# Fitting a Minibinder to a BLUF Domain Protein

How do you grip a surface where greasy side chains sit among amides, charges and exposed backbone? Covering the greasy parts pays, but a polar group stripped of its water needs a new partner. That was the problem posed by a patch of helices and loops on our target, a bacterial BLUF domain-containing protein.

The target sequence: MYTLTYESTAVGKPSVEDMEHLMEKARANNAVYGITGCLVYYNGGFIQIIEGEKDDILTLFERIKLDPRHTDVHLFSDNNITERTFNGWGMPYFVSNENTTSRFEIEQFKNNISLLSDLSEKTNTTVLLFWRRIKLLLNNPAEEVYI

The starting minibinder, 63 residues long: MKKLKKFLKKLFKVIKKYLSKKKRKKAKKVIKSYAKIAEKRGKLKNFIIMYAPVIKKLIKKSK

Structure prediction before any mutation:
Amino acid sequence: MYTLTYESTAVGKPSVEDMEHLMEKARANNAVYGITGCLVYYNGGFIQIIEGEKDDILTLFERIKLDPRHTDVHLFSDNNITERTFNGWGMPYFVSNENTTSRFEIEQFKNNISLLSDLSEKTNTTVLLFWRRIKLLLNNPAEEVYI
Amino acid sequence: MKKLKKFLKKLFKVIKKYLSKKKRKKAKKVIKSYAKIAEKRGKLKNFIIMYAPVIKKLIKKSK
């Protein structure tokens, strides 16, 4: 099996609802190929980790790089794995945007992700880097990017 | 909601085995608050999927 993690920048200003629809569709598609992982969208930034069969992961990442809904795709890490970190049905997602989400909901979003990071096993470098990049994204002021 | 309460009881039972007393108290607060937000927004399915892998990993270690 194989895993990779990347970051990217959203094109435009997608709403929380737009991102939730996108990520629900992505979860359904990934289930067909036995791909698990986690996707985070926060204030214009995407960070994702995916895991599954190597050929399926590499094929999916080529499609991700061509997706016009984001740009500046930067692969941080990839490696072979023997077990999944996100072994479940599909891909959980976390979506928030400070412009359209209440401060209370943003705080609960951040607290929830931090808790999942603490509970996640960091058995390989890619998982470790994924959670580190997430913490950086949540703690830094985000800038909206138009392309 | 009966299904959400049942899931939360299972999740808290697992967390109790693996977190210190201080950490599990904080974790329960965070989980309950976010579950209410997910319920309000009609996104309980994503919430359950979010924590299912964590429960599976923690159960595996407890064996």
């Amino acid at each position: 099996m194989y895993t990779l993690t990347y970051e990217s920048t959203a094109v435009g200003k997608p709403s929380v609802e737009d991102m939730e629809h996108l990520m629900e569709k992505a979860r359904a598609n990934n289930a067909v190929y036995g791909i698990t992982g986690c996707l985070v969208y926060y204030n214009g930034g995407f960070i994702q980790i995916i895991e599954g069969e190597k050929d399926d992961i590499l094929t999916l990442f080529e499609r991700i790089k061509l997706d016009p809904r984001h740009t500046d795709v930067h692969l941080f890490s990839d490696n072979n794995i023997t077990e999944r970190t996100f072994n479940g049905w599909g891909m959980p997602y976390f979506v928030s945007n400070e412009n359209t989400t209440s401060r209370f909901e943003i705080e609960q979003f951040k607290n929830n992700i931090s808790l999942l990071s603490d509970l996640s096993e960091k058995t390989n470098t890619t998982v470790l880097l994924f959670w580190r990049r997430i913490k950086l994204l949540l703690n830094n002021p985000a800038e909206e990017v138009y392309i | 909601m009966k299904k959400l309460k049942k899931f939360l009881k299972k999740l808290f039972k697992v967390i109790k085995k693996y977190l210190s007393k201080k950490k599990r108290k904080k974790a329960k607060k965070v989980i309950k608050s976010y579950a209410k937000i997910a319920e309000k927004r009609g996104k309980l399915k994503n919430f359950i999927i979010m924590y299912a892998p964590v429960i599976k990993k923690l159960i595996k270690k407890s064996k």

Every structure and binding outcome here was computed, and none was measured. The binder met the target mainly through its helices 2 and 3. Each design added mutations to the current lead, the best binder so far, and was compared with it.

## 1. V30I and Y51N

The V30I, Y51N variant was predicted to bind far less tightly than the starting design. On binder helix 2, V30 had touched target N111, N112 and L115. On helix 3, Y51 had hydrogen-bonded to target N112 and rested against L115 and L116. The variant could not be placed reliably, so we can only suspect that asparagine was too small and polar to cover those leucines.

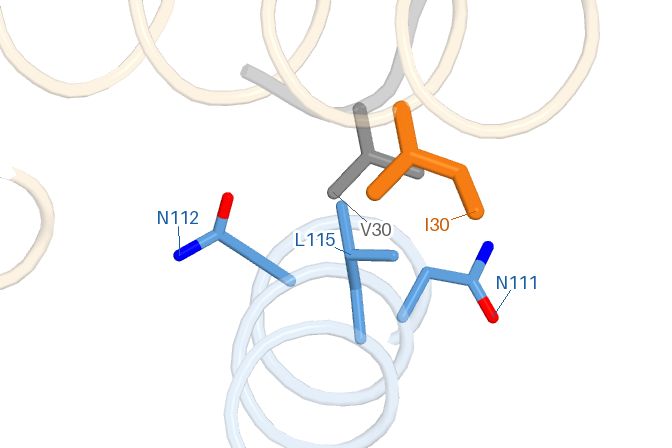
V30I is shown with the old side chain in gray, the new one in orange, and target N111, N112 and L115 in blue. These views use one predicted model apiece and draw its polar contacts as dashes; the discussion ignores those that don't recur across predictions.

## 2. M50H and K56V

M50H with K56V was an affinity-reducing change in the model. On helix 3, M50 had nestled against target P92, F94 and L116, whereas histidine only grazed W89. Valine lost K56's faint touch on target G88, and binder Y34 and I37 shed contacts too. A polar ring probably suited methionine's oily surroundings poorly.

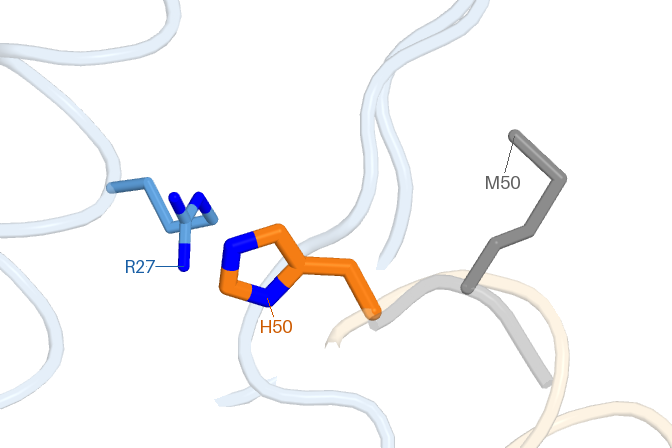
M50H appears with target R27, the old binder overlaid on the new pose.

## 3. Y51M and K57Y

Next came Y51M with K57Y, and the predicted call was sharply reduced binding. On helix 3, K57 had formed a salt bridge with target E83 and a hydrogen bond to the R84 backbone. The mutations removed both that charge and the ring at 51, but no trustworthy structure emerged to show which mattered.

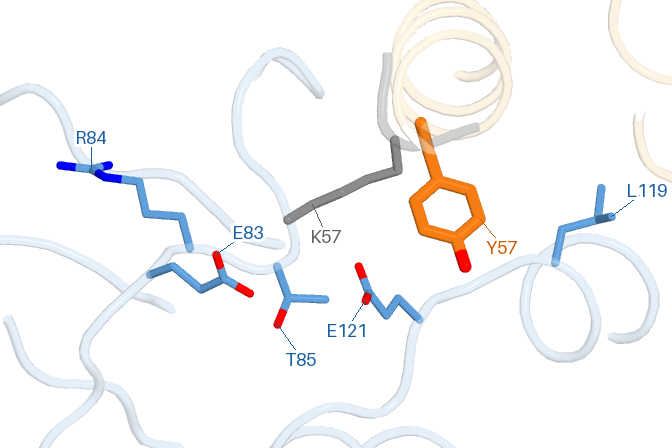
K57Y is drawn among target E83, R84, T85, L119 and E121.

## 4. Y51R and K56N

When Y51R and K56N were introduced, predicted binding declined steeply, leaving no dependable pose. Since K56 had hardly engaged the target, the likelier cause was arginine's charge beside target L115 and L116.

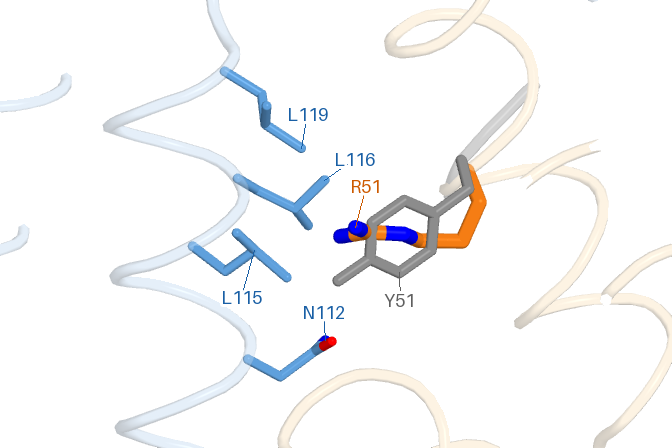
Y51R is overlaid on the earlier pose, beside target N112, L115, L116 and L119.

## 5. Y34G and Y51W

The Y34G, Y51W variant was predicted to bind about as tightly as the current lead, which stayed in place. On helix 2, Y34 had lain against target Q108, F109 and N112, while glycine merely brushed N112. Tryptophan lost Y51's hydrogen bond but covered target L115, L116 and L119. A larger aromatic face on those leucines may have offset the missing ring at 34.

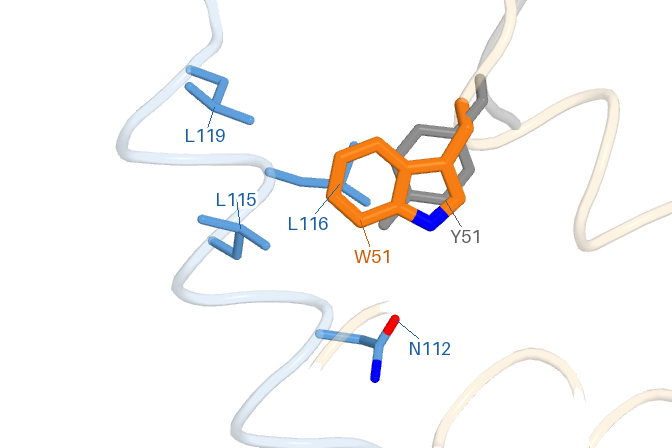
Y51W is shown with target N112, L115, L116 and L119.

## 6. N46S and Y51Q

N46S with Y51Q was computed to be a strongly affinity-reducing change. On helix 3, N46 had hydrogen-bonded to target R27 and the Y93 backbone. The new contacts were too uncertain to read, but glutamine fitted a pattern: every design without an aromatic ring at 51 had fared badly.

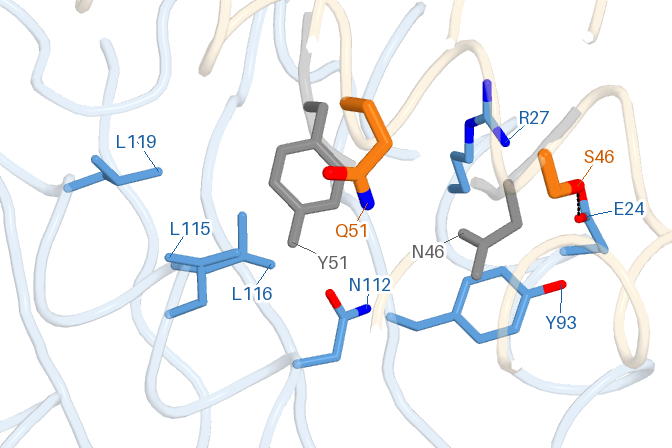
N46S and Y51Q appear with target residues including R27, Y93, N112 and L115.

## 7. M50F and K60R

For M50F with K60R, the prediction was reduced binding. Phenylalanine kept target F94 but traded P92 and L116 for F109, N112 and I113, perhaps because a rigid ring could not follow methionine's path. Near the end of helix 3, arginine failed to keep K60's salt bridge to target E83. Either change could have contributed.

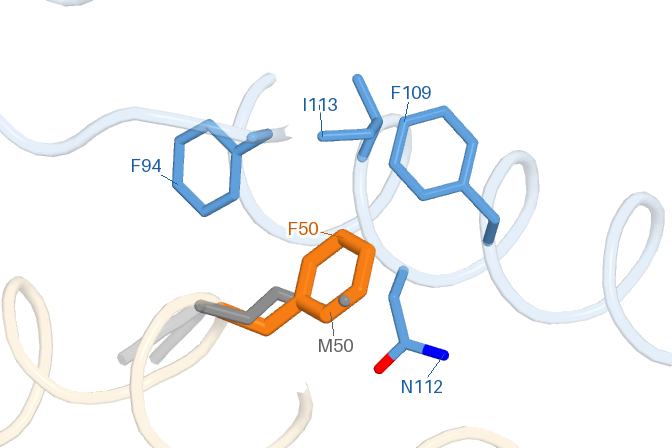
M50F is drawn with target F94, F109, N112 and I113, the old binder overlaid on the new pose.

## 8. N46D and K61R

With N46D and K61R introduced, predicted binding held steady. Aspartate made a salt bridge with target R27 but gave up Y93, while arginine lost K61's bridge from helix 3 to target E121. Gains and losses may have cancelled. The starting design remained the current lead.

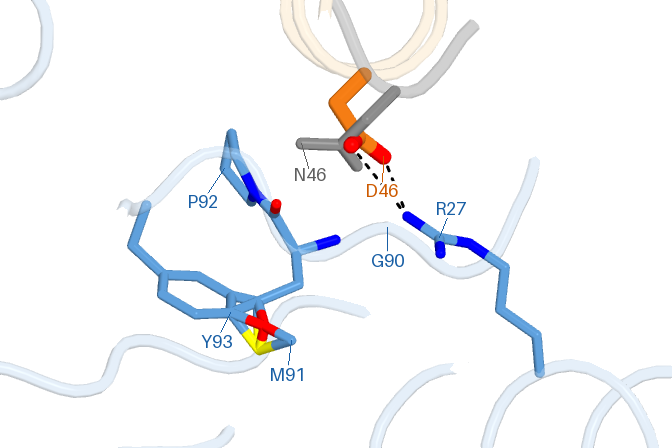
N46D is shown with target R27 and G90 through Y93.

## 9. N46S and P53I

The N46S, P53I variant was predicted to bind far more tightly, and it became the current lead. Serine lost the hydrogen bond to target R27, kept the one to the Y93 backbone, and settled against P92 and F94. Binder P53 had only skimmed the target loop from T85 to G88, whereas isoleucine pressed against F86 and N87.

Proline lacks the backbone NH that a helix uses for hydrogen bonding, so replacing it may also have steadied helix 3. N46S had not rescued design 6, but neither mutation was tested alone. Both were carried forward.

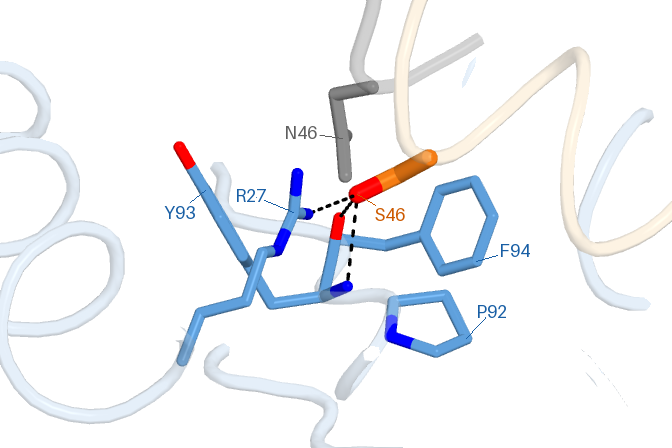
N46S appears with target R27, P92, Y93 and F94.

## 10. K43E and F47A

K43E with F47A was a strongly affinity-reducing change in the model. Early in helix 3, K43 had formed a salt bridge with target E20. Glutamate instead hydrogen-bonded to the target V95 backbone, plausibly repelled by E20. Binder F47 had made only glancing contact, as did alanine, though its ring may have supported the binder's own fold.

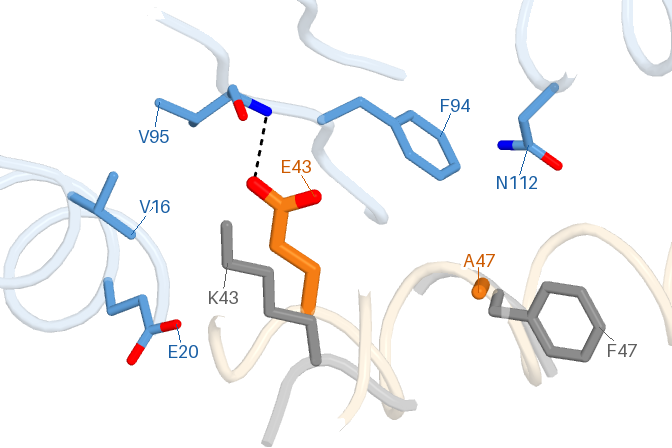
K43E and F47A are drawn with target V16, E20, F94, V95 and N112.

## 11. Y34I and F47Y

Y34I with F47Y drew a prediction of much weaker binding, with no reliable placement. In the current lead, Y34 reached target F94 as well as Q108, F109 and N112. Isoleucine may have fallen short, but glycine had been tolerated there alongside Y51W, so the new hydroxyl at 47 was also a suspect.

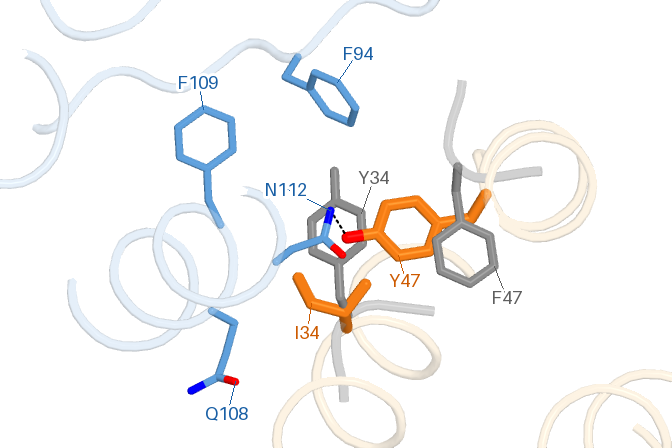
Y34I and F47Y are shown with target F94, Q108, F109 and N112.

## 12. V30S and M50E

When V30S and M50E went in, predicted binding fell sharply. Binder M50 had been surrounded by target F86, P92, F94, L116 and W131, and binder V30 had touched target N111 and L115. No clear pose resulted, but burying a carboxylate among nonpolar groups is costly, and serine would offer a leucine little.

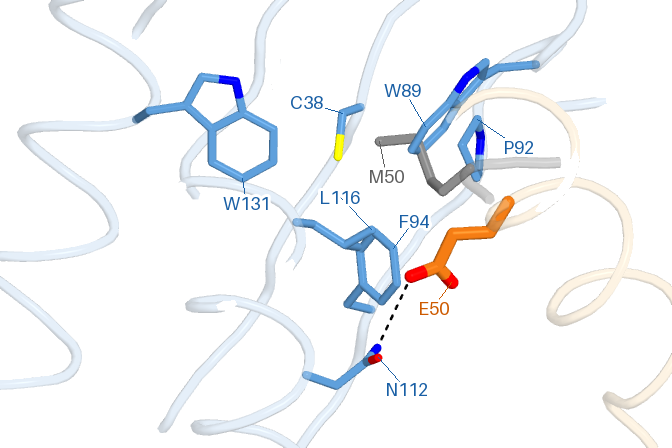
M50E appears among target residues including P92, F94, L116 and W131.

## 13. I37S and M50L

The I37S, M50L variant was predicted to bind far less tightly, and its position on the target was unresolved. On helix 2, I37 had leaned on target F104, E105 and Q108. Serine probably left that patch uncovered, while leucine offered a shorter, branched shape at 50.

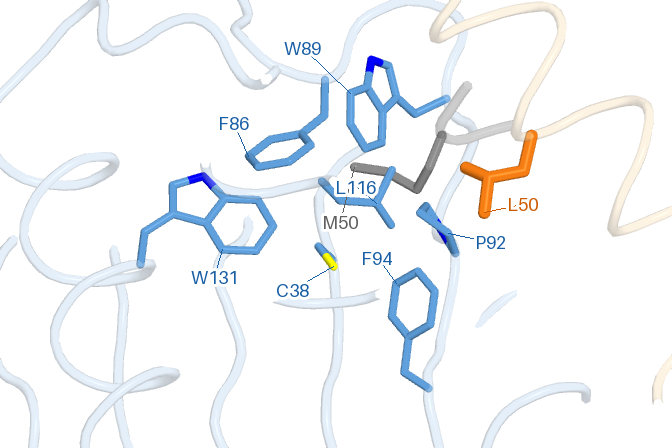
M50L is drawn with target residues including F86, P92, F94, L116 and W131.

## 14. R41G and K45H

R41G with K45H was modelled as a strongly affinity-reducing change. Binder R41 had formed a salt bridge with target E105, while K45, on helix 3, sat near the like charge of target R27. Histidine might have eased that repulsion, but glycine removed the bridging side chain and may have loosened helix 2. Without a credible pose, this remained conjecture.

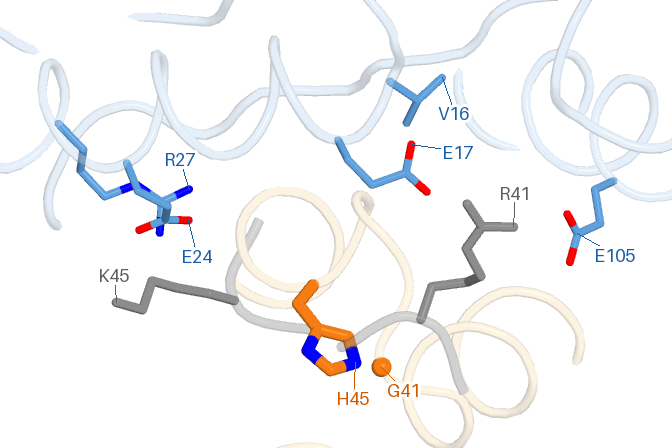
R41G and K45H are overlaid on the earlier pose, with target V16, E17, E24, R27 and E105.

## 15. K43M and K57N

For K43M with K57N, the predicted call was enhanced binding. Methionine gave up the salt bridge to target E20 and lay against V16, Y93 and F94, a nonpolar patch that presumably suited it better than glutamate. Binder K57 had by now only rested on target E121. Asparagine hydrogen-bonded to the backbone of target T85 and N87, and to the N87 side chain.

Binder S46 also lost its bond to the target Y93 backbone and gained contact with M23. The credit could not be divided, and both mutations joined the current lead.

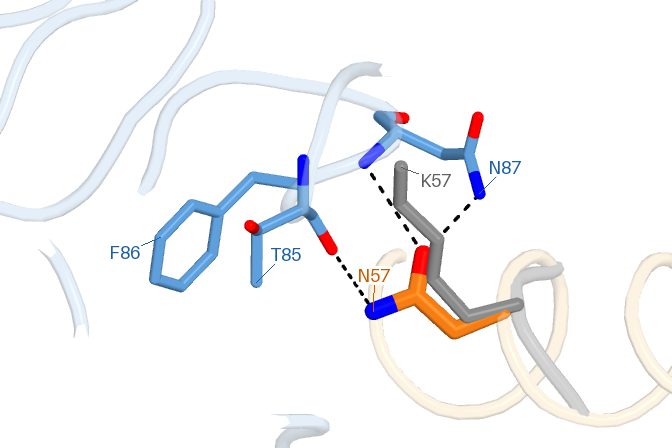
K57N is shown with target T85, F86 and N87, the old binder overlaid on the new pose.

## 16. V30I and S33T

When V30I and S33T were added to helix 2, predicted binding held steady. Isoleucine touched target N111 and L115 just as valine had. Threonine lost S33's hydrogen bond to target Q108 but stayed against it and reached F104, apparently an even trade. Neither mutation was kept.

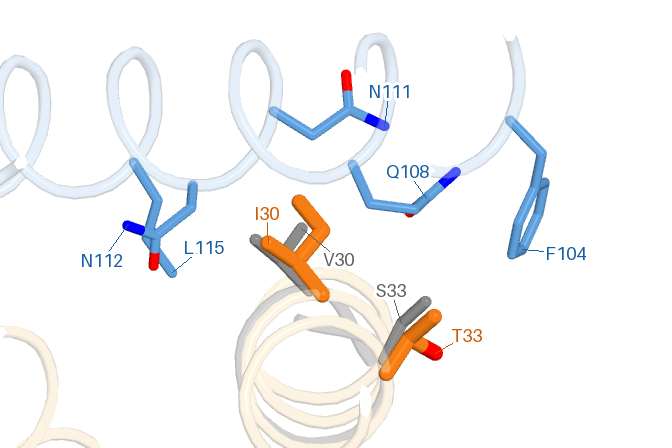
V30I and S33T appear with target F104, Q108, N111, N112 and L115.

## 17. V30I and V54A

The V30I, V54A variant was predicted to bind less tightly than the current lead. Isoleucine shifted from target L115 to N112. On helix 3, V54 had brushed target L116 and L119, and alanine brushed only L116. Because V30I had just been tolerated, V54A was the likelier cause, perhaps through its neighbors: binder M50 lost target F86, and binder N57 lost its bond to the target N87 side chain.

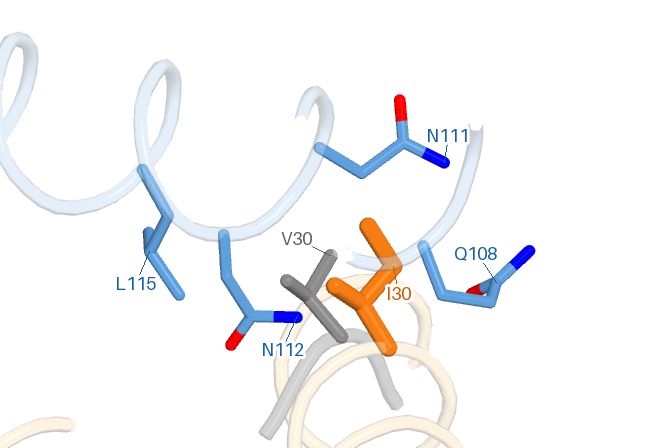
V30I is drawn with target Q108, N111, N112 and L115.

## 18. M50L and K61L

M50L with K61L cut the computed affinity heavily. Leucine kept target P92 and L116 but lost methionine's reach to C38, F86 and G90. At binder position 61, leucine still touched target E121 but could form no salt bridge. That bridge had vanished without net harm in design 8, which pointed toward position 50, where no replacement had fared well.

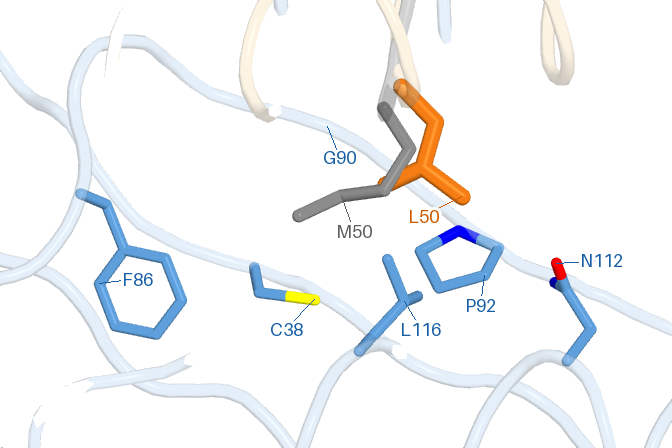
M50L is shown with target C38, F86, G90, P92, N112 and L116.

## 19. Y51F and K56L

For Y51F with K56L, the prediction was greatly reduced binding. Phenylalanine still covered target L115 and L116 but had no hydroxyl to offer N112. Leucine touched target N87 as lysine had, yet binder N57 lost its hydrogen bonds to that residue. Tryptophan at 51 had been tolerated without the N112 bond, so the missing hydroxyl alone was an incomplete explanation.

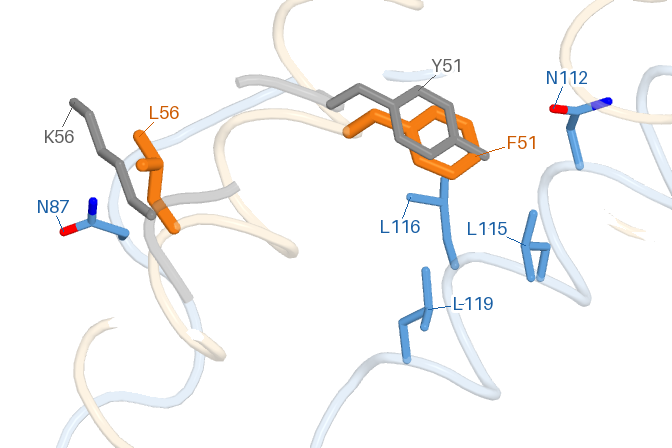
Y51F and K56L appear with target N87, N112, L115, L116 and L119.

## What this target wants

The best binder was design 15, carrying K43M, N46S, P53I and K57N. It was predicted to bind far more tightly than the start, through a confidently modelled interface.

Its sequence: MKKLKKFLKKLFKVIKKYLSKKKRKKAKKVIKSYAKIAEKRGMLKSFIIMYAIVIKNLIKKSK

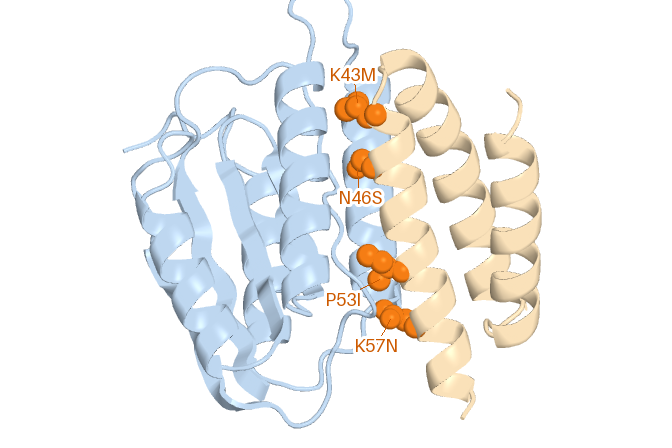
The final complex shows the target in pale blue, the binder in pale orange, and the side chains changed from the start as orange spheres.

The predictions favored a largely nonpolar center on binder helix 3. That meant a long, flexible methionine at 50, reaching target F86, P92 and L116, and a large aromatic at 51 over target L115 and L116, with tyrosine also bonding to N112. On helix 2, V30, Y34 and I37 covered the target helix from F104 to L115, and binder R41 paired with target E105.

Around that center, they favored methionine at 43 against target V16, Y93 and F94, and a small serine at 46. For the target loop around N87, they favored isoleucine at 53 and a hydrogen-bonding asparagine at 57. These preferences all came from paired mutations, so each was an inference.

The predictions argued against charged, ring-shaped or branched side chains at 50, and against nonaromatic ones at 51, where even phenylalanine was no safe substitute. Designs with an acid at 43, or with much smaller side chains at 37, 41, 47 or 54, also fared worse.